The target was a bacterial phosphoribosyltransferase domain-containing protein.

Target sequence: MHRKTYTLEIAGLRRELPIVDIAPGLSIASFVMLGDTRLVEAAADAISGHPDFPRNTVEYLVCPEAKAIPLTHALAVRLGLDYVVLRKNEKAYMRNHIIEPTKSITTEKEQHLVLDGPDKEKLAGKRVCIVDDVVSTGGSLRSIEALLEKIGCTVAAKAAVLLEDAGHDGSGLIYLDRLPVFRG

Starting minibinder sequence: QSSSSSSSEQRERVFAFAEEFIDYVEAFLAQNSADGRDELTLDFVEEYLERYLEYFADDDSEEAKQLKRRLKAALRQFRQRRAEAARRKR

The predicted pose of the binder on its target:
Amino acid sequence: MHRKTYTLEIAGLRRELPIVDIAPGLSIASFVMLGDTRLVEAAADAISGHPDFPRNTVEYLVCPEAKAIPLTHALAVRLGLDYVVLRKNEKAYMRNHIIEPTKSITTEKEQHLVLDGPDKEKLAGKRVCIVDDVVSTGGSLRSIEALLEKIGCTVAAKAAVLLEDAGHDGSGLIYLDRLPVFRG
Amino acid sequence: QSSSSSSSEQRERVFAFAEEFIDYVEAFLAQNSADGRDELTLDFVEEYLERYLEYFADDDSEEAKQLKRRLKAALRQFRQRRAEAARRKR
Repeated sequence: MHRKTYTLEIAGLRRELPIVDIAPGLSIASFVMLGDTRLVEAAADAISGHPDFPRNTVEYLVCPEAKAIPLTHALAVRLGLDYVVLRKNEKAYMRNHIIEPTKSITTEKEQHLVLDGPDKEKLAGKRVCIVDDVVSTGGSLRSIEALLEKIGCTVAAKAAVLLEDAGHDGSGLIYLDRLPVFRG
Repeated sequence: QSSSSSSSEQRERVFAFAEEFIDYVEAFLAQNSADGRDELTLDFVEEYLERYLEYFADDDSEEAKQLKRRLKAALRQFRQRRAEAARRKR
């Protein structure tokens, strides 16, 4: 039996995305760029060449781990920039791990994102572009923006390959296409 | 210009979806047997748990606090169960 797929045409490429049921009456098209060199390269070309991308004012790229890293690297190469990867952590009571072993800056209360001291020093006061592969609810973007604001960054751009129809309306976001969510 | 629903309306919609989603995950976790779902599906269930937690991270309303407690507990249990399943396959 073959799983249903959604046909995505993006950046001159065609991909069949498996549809997965994440809850009764809620299905999504699974978009995975990891390992897809051609798609990563094509997406980076399209984003870096996007008319709204502020090429002359971005000093660093910032992305969350892990799925956005290949895209961020490919984009950094095209822009001549370095980038910083934000790590994700859980609160100690959610795991049998030490979550706060060093003095790091994190998102408050929930501690979802971690920026190391050296990376904090690189980014302080810089103009940055946030990069992600898919923006869905916009919660990840808000968390990253909040962290960067604490260190005095200016978020000059926010870019993704796809905007999923799950909350974020695309305002202030550079994206290449939309991704549907299937309800019912 | 006016592109869509207000932020309050969008928040209500996301909250409703998150409640339906967490009901499903809790029912799945209540089963004390090997998971029959494929790894792709499990990857995205885990990702949506994280996405809803991120969305409500700064929401201090009582209803969001309750939802976040459920999401956090489910995420921890979901990861533990997947880790145990991975060890049994070796």

Every structure and every effect on binding described here came from computer prediction, not from measurement in a laboratory.

## Mutant 1: Y55W/K68F

The Y55W/K68F mutant was predicted to perform on par with the template, meaning the best design so far, here the starting sequence. The binder's Tyr55 had rested on target Thr137 and made a backbone hydrogen bond to target Arg142. Tryptophan kept both and also leaned on Arg142, while Phe68 merely grazed the target, as lysine had. The binder shifted, gaining some packing but losing its Lys72 salt bridge to target Glu110. The template stayed.

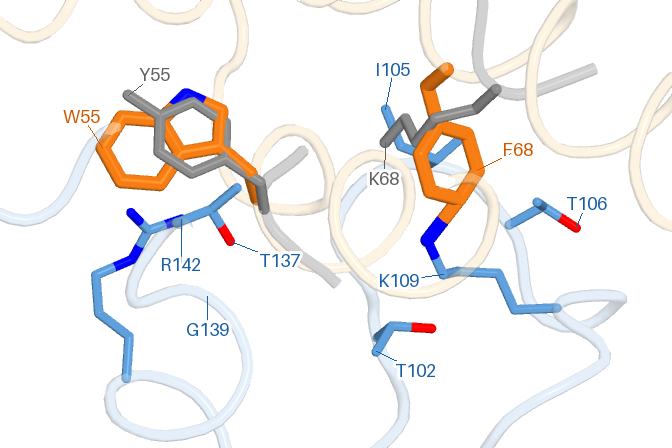
Y55W/K68F with target Ile105, Thr137 and Arg142, showing old side chains in gray, new ones in orange and target residues in blue. The close-ups each come from a single predicted structure, whose polar contacts are dashed; only those that persist from model to model count as bonds in the text.

## Mutant 2: S3P/Y48K

With S3P/Y48K, the modelled interface came out worse than the template's, and we set it aside. The binder could no longer be placed with confidence. Its Ser3 had made no lasting contact, whereas Tyr48, in its second helix, had covered target Ile22 and Ile28 and hydrogen-bonded to Glu164. That made Y48K the likelier cause, though this pair could not prove it.

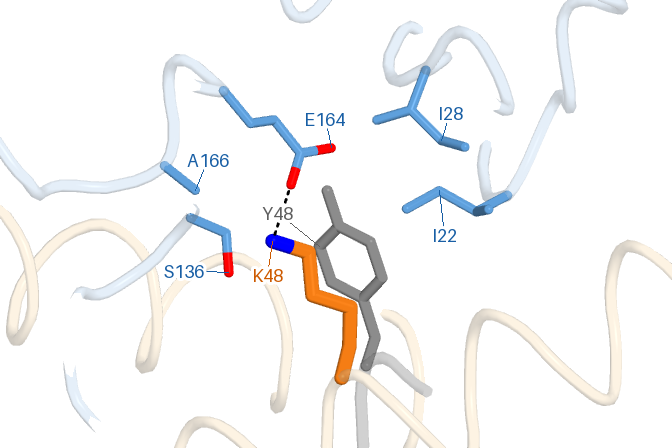
Y48K with target Ile22, Ile28 and Glu164.

## Mutant 3: Y55W/R76F

Y55W/R76F looked like a worse binder than the template in the prediction, with no reliable placement, and was dropped. Arg76, in the binder's third helix, had hydrogen-bonded to the backbone of target Tyr93 and lain against Met94. Phenylalanine cannot donate that bond. Since Trp55 had been tolerated earlier, suspicion fell on R76F, although it was never tested alone.

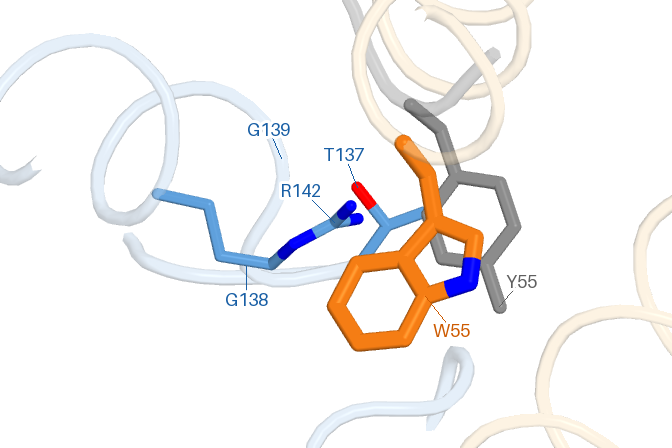
Y55W with target Thr137, Gly139 and Arg142.

## Mutant 4: Y48K

For Y48K alone, the predicted effect on binding was unfavorable, so the template stayed. This one mutation was enough to leave the binder without a dependable position. In this template, lysine evidently could not replace the ring that covered target Ile22 and Ile28. It may also have put a second positive charge too near the binder's Arg51, which already paired with target Glu164.

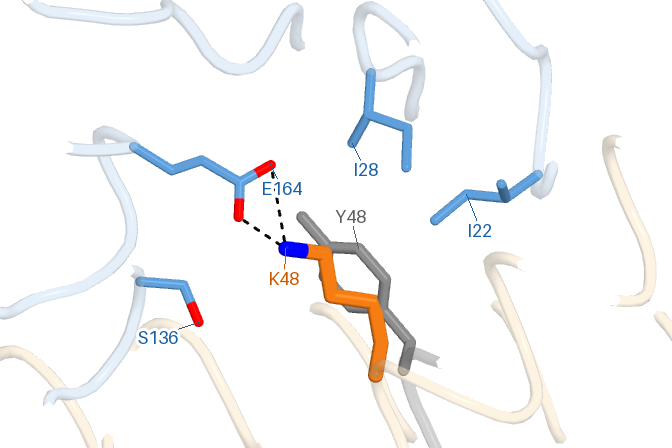
Y48K with target Ile22, Ile28, Ser136 and Glu164.

## Mutant 5: R51D/K72Q

Against the target, R51D/K72Q was predicted to outperform the template, and it became the new one. The binder's Arg51 had engaged target Ser136 and Glu164. Asp51 instead hydrogen-bonded to the backbone of target Thr137 and Ser140, and to the Thr137 side chain. A short carboxylate suits a loop that offers backbone NH groups, which plausibly explained the gain, though the mutations were not separated. Gln72 gave up the salt bridge to target Glu110, and the binder's Asp38 and Leu40 lost their contacts with target Arg3, Pro18 and Val20.

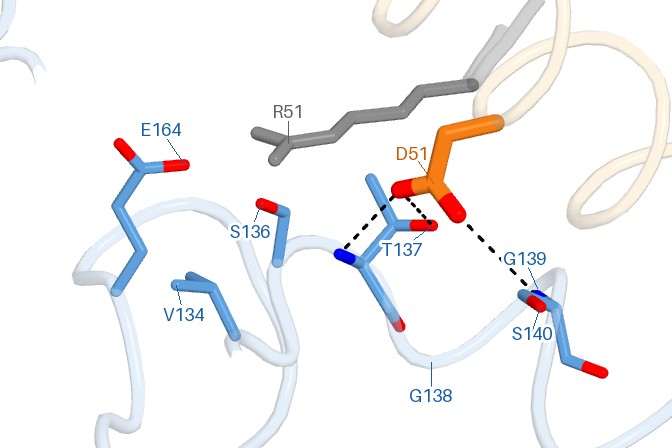
R51D with target Ser136, Thr137, Gly139, Ser140 and Glu164.

## Mutant 6: V14Y/L53V

The computed interface for V14Y/L53V was poorer than the template's, and neither mutation was kept. No trustworthy arrangement of the complex emerged. Val14, in the binder's first helix, had only brushed target Thr137, Ala166 and Gly167, so tyrosine may have been too large there. The binder's Leu53 had no regular target contact, but valine, a weaker helix former, could have unsettled the fold.

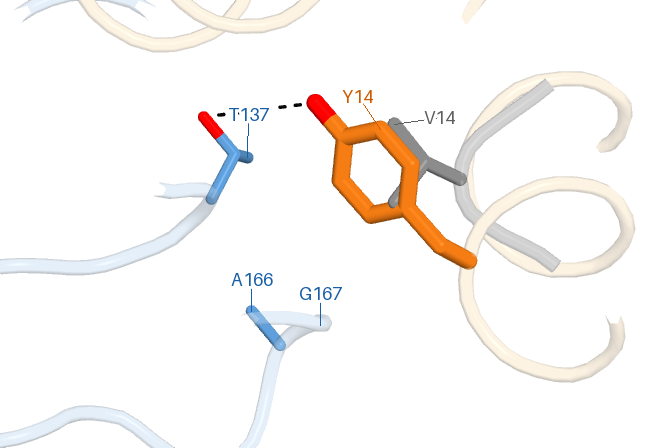
V14Y with target Thr137, Ala166 and Gly167.

## Mutant 7: E46Y/L53S

As modelled, E46Y/L53S seemed neither a better nor a worse binder, and the template stayed. Replacing the binder's Glu46 removed a negative charge near target Glu90, but neither new residue found a steady partner. The binder shifted, bringing its Val14 and Phe17 onto the target while breaking its Glu50 salt bridge to target Lys88. Tolerance of serine at 53 hinted that V14Y had caused the previous loss.

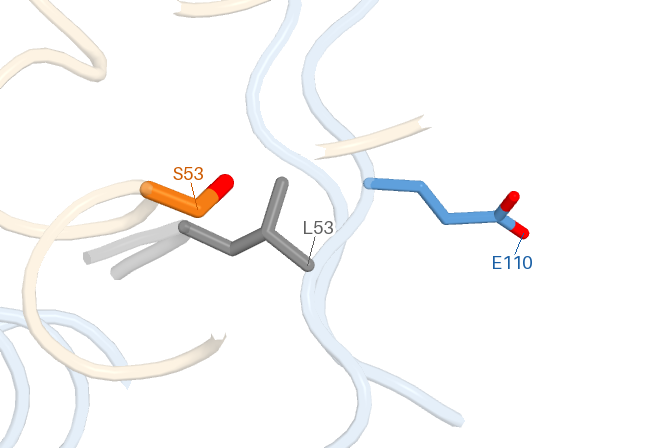
L53S with target Glu110.

## Mutant 8: S4K

S4K had no clear effect on predicted binding and was not carried forward. Near the binder's N-terminus, neither serine nor lysine held on to the target. The binder moved and its Tyr24 slipped off target Ile22, a change that the contacts at position 4 did not explain.

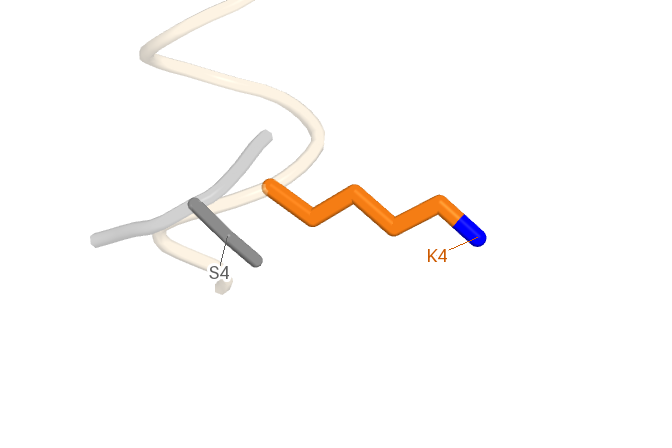
S4K, with the old binder laid onto the new pose and no target residue close enough to draw.

## Mutant 9: Y55L/D58W

The Y55L/D58W mutant was computed to perform about as well as the template, which we kept. The binder's Leu55 touched target Gly139, giving up the tyrosine's contacts with Thr137 and Arg142. In the following binder loop, Asp58 had been free, and Trp58 spread across target Arg142, Ser143 and Ala146. That new surface may only have made up for the loss at 55.

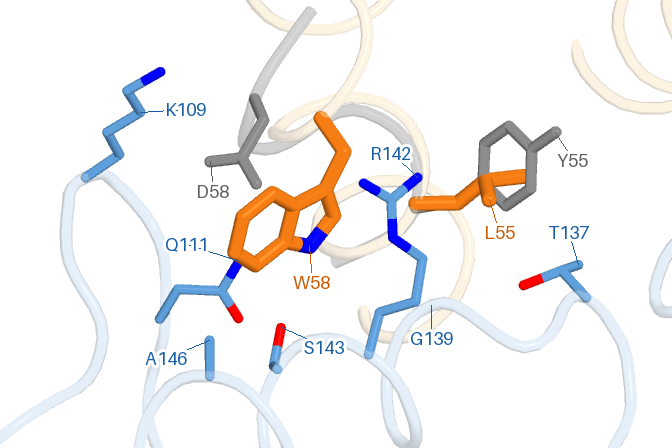
Y55L/D58W with target Thr137, Gly139, Arg142, Ser143 and Ala146.

## Mutant 10: E54A/Y55F

For E54A/Y55F, the predicted interface was better than the template's, and both mutations went forward. The binder's Glu54 had pressed against target Gly139, Ser140 and Ser143, whereas alanine touched only Gly139. Phe55 stayed on target Thr137 without the backbone bond to Arg142. So the design improved with fewer contacts, perhaps because it no longer held an unpaired charge against the target, close to its own Asp51.

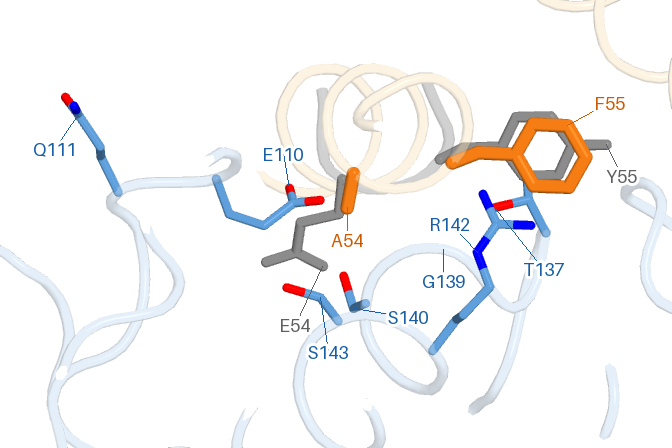
E54A/Y55F with target Thr137, Gly139, Ser140, Arg142 and Ser143.

## Mutant 11: F17L/E39S

F17L/E39S looked no stronger and no weaker than the template in the model, so we moved on without it. The binder's Phe17 had lain against target Arg183, and leucine settled on Ala166 instead. Binder position 39 had no stable contact either way. An aromatic ring at 17 appeared dispensable.

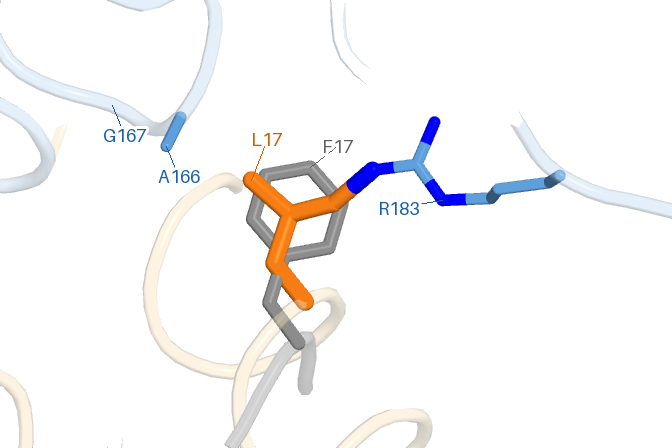
F17L with target Ala166, Gly167 and Arg183.

## Mutant 12: F44V

The predicted effect of F44V on binding was favorable, and this mutant became the template. The binder's Phe44 had sat on target Ile28 and Ser30. Valine fitted against Val20, Ile22 and Ile28, a hydrophobic patch on the target's strands. The binder's Asp38 also recovered its salt bridge to target Arg3, and Leu40 returned to target Pro18 and Val20. The credit here belonged to a single mutation, probably because the smaller side chain let the second helix seat more snugly.

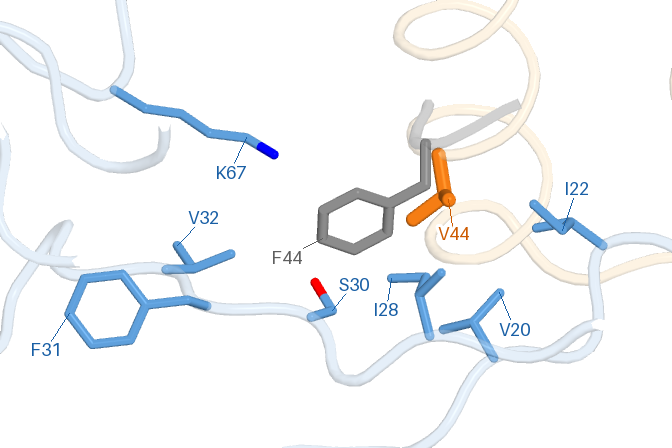
F44V with target Val20, Ile22, Ile28 and Ser30.

## Mutant 13: Q10N/Y48K

Q10N/Y48K was expected to bind the target better than the template did, and took its place. The binder's Gln10 had hardly reached target Gly167, while Asn10 nestled against it and hydrogen-bonded to its backbone. Lys48 preserved the tyrosine's packing on target Ile22 and Ile28 and turned the hydrogen bond to Glu164 into a salt bridge. The binder's Arg13 also engaged target Asp165, although its Val44 left target Ile22.

Why was a mutation that had twice accompanied a loss now acceptable? One reading was that replacing Arg51 with aspartate had freed target Glu164 and removed a neighboring positive charge. But other positions had changed too, and Asn10 may have supplied the gain.

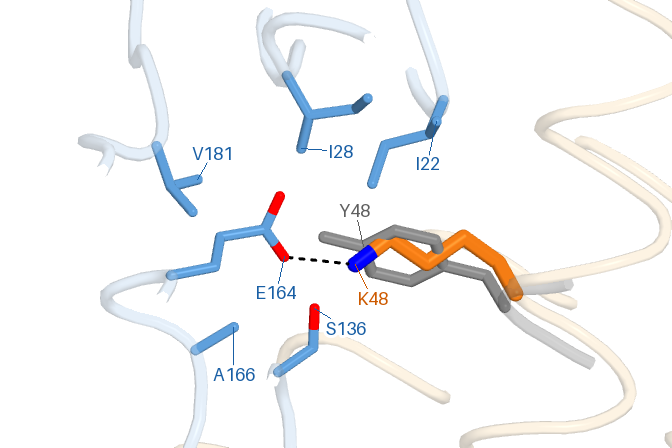
Y48K with target Ile22, Ile28 and Glu164.

## Mutant 14: F21M/A57S

With F21M/A57S, the computed interface was roughly equal to the template's, and the template remained. The binder's Met21 covered target Ile22 as phenylalanine had, suggesting that either hydrophobic side chain would serve. Ser57 lacked the backbone hydrogen bond that alanine had made to target Lys109. The binder's first helix picked up some packing, while its Lys48 came off target Ile22.

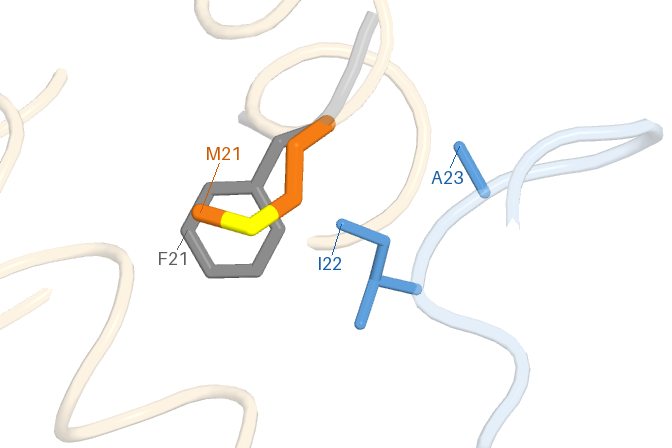
F21M with target Ile22 and Ala23.

## Mutant 15: F17T/E19R

In the prediction, F17T/E19R looked like a better binder than the template, and we adopted it. The binder's Phe17 had by now been resting on target Leu26 and Arg183, and threonine replaced that packing with a hydrogen bond to Arg183. A small hydroxyl may suit this charged partner, since the earlier leucine mutant had brought no gain. Binder position 19 stayed clear of the target, though its charge reversal could have mattered indirectly. The improvement came despite the binder's Arg13 letting go of target Asp165.

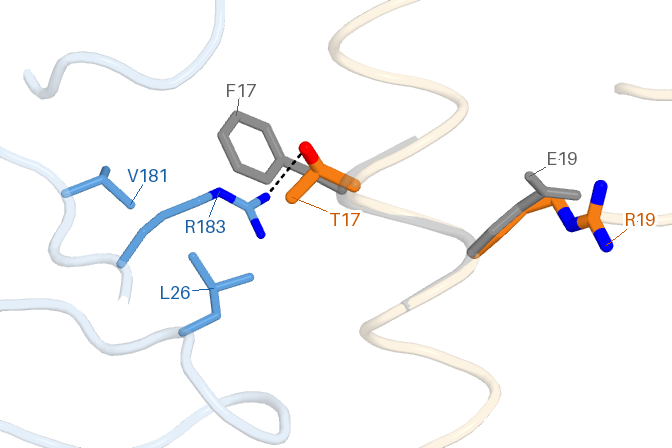
F17T/E19R with target Leu26, Val181 and Arg183.

## Mutant 16: E47N/F55Y

The modelled effect of E47N/F55Y on binding was neutral, and the template stayed. The binder's Asn47 only skimmed target Lys67, where glutamate had formed a salt bridge. Tyr55 rested on target Thr137 just as phenylalanine had. Unless the two mutations cancelled, neither that salt bridge nor the hydroxyl mattered much, which would point to E54A as the useful half of mutant 10.

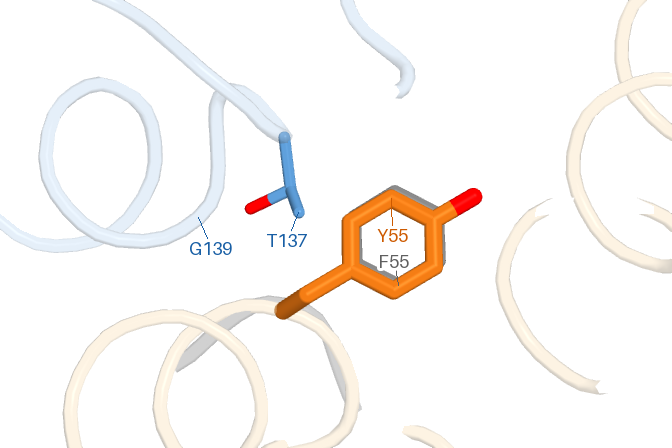
F55Y with target Thr137 and Gly139.

## What the predictions favored

The best design overall was mutant 15, which carried Q10N/F17T/E19R/F44V/Y48K/R51D/E54A/Y55F/K72Q. It was predicted to bind far better than the starting design, with a confidently modelled interface.

Final sequence: QSSSSSSSENRERVFATAREFIDYVEAFLAQNSADGRDELTLDVVEEKLEDYLAFFADDDSEEAKQLKRRLQAALRQFRQRRAEAARRKR

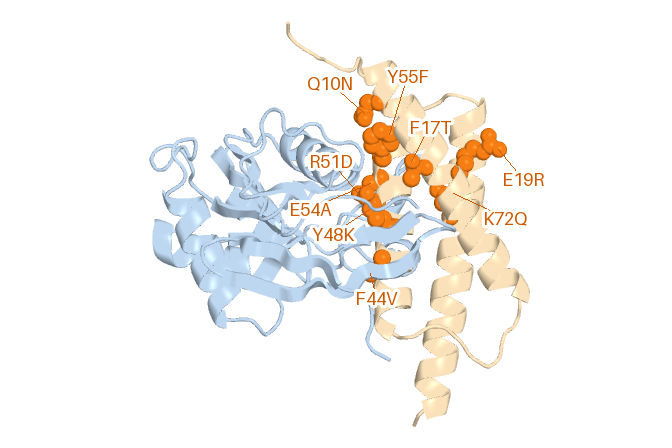
The whole final complex, with the target in pale blue, the binder in pale orange and side chains that differ from the start as orange spheres.

On the target's strands around Val20, Ile22 and Ile28, the predictions favored hydrophobic cover of the right size. The binder supplied Phe21, Tyr24, Leu40 and, most clearly, a small valine at 44. Around target Thr137 and Gly139, they favored a short hydrogen-bond acceptor at binder position 51, alanine at 54, and aromatic packing from 52 and 55, where extra bulk earned nothing.

Polar contacts completed the interface. The binder's Asn10 met the backbone of target Gly167, its Thr17 and Glu20 met target Arg183, and its Lys48 paired with target Glu164. Salt bridges from binder Asp38, Glu47 and Asp58 reached target Arg3, Lys67 and Lys109, though the one from Glu47 seemed expendable.

The predictions argued against lysine at binder position 48 while arginine occupied 51 and, less certainly, against aromatic rings at 14 or 76. Overall, they favored compact side chains matched to their partners over added bulk.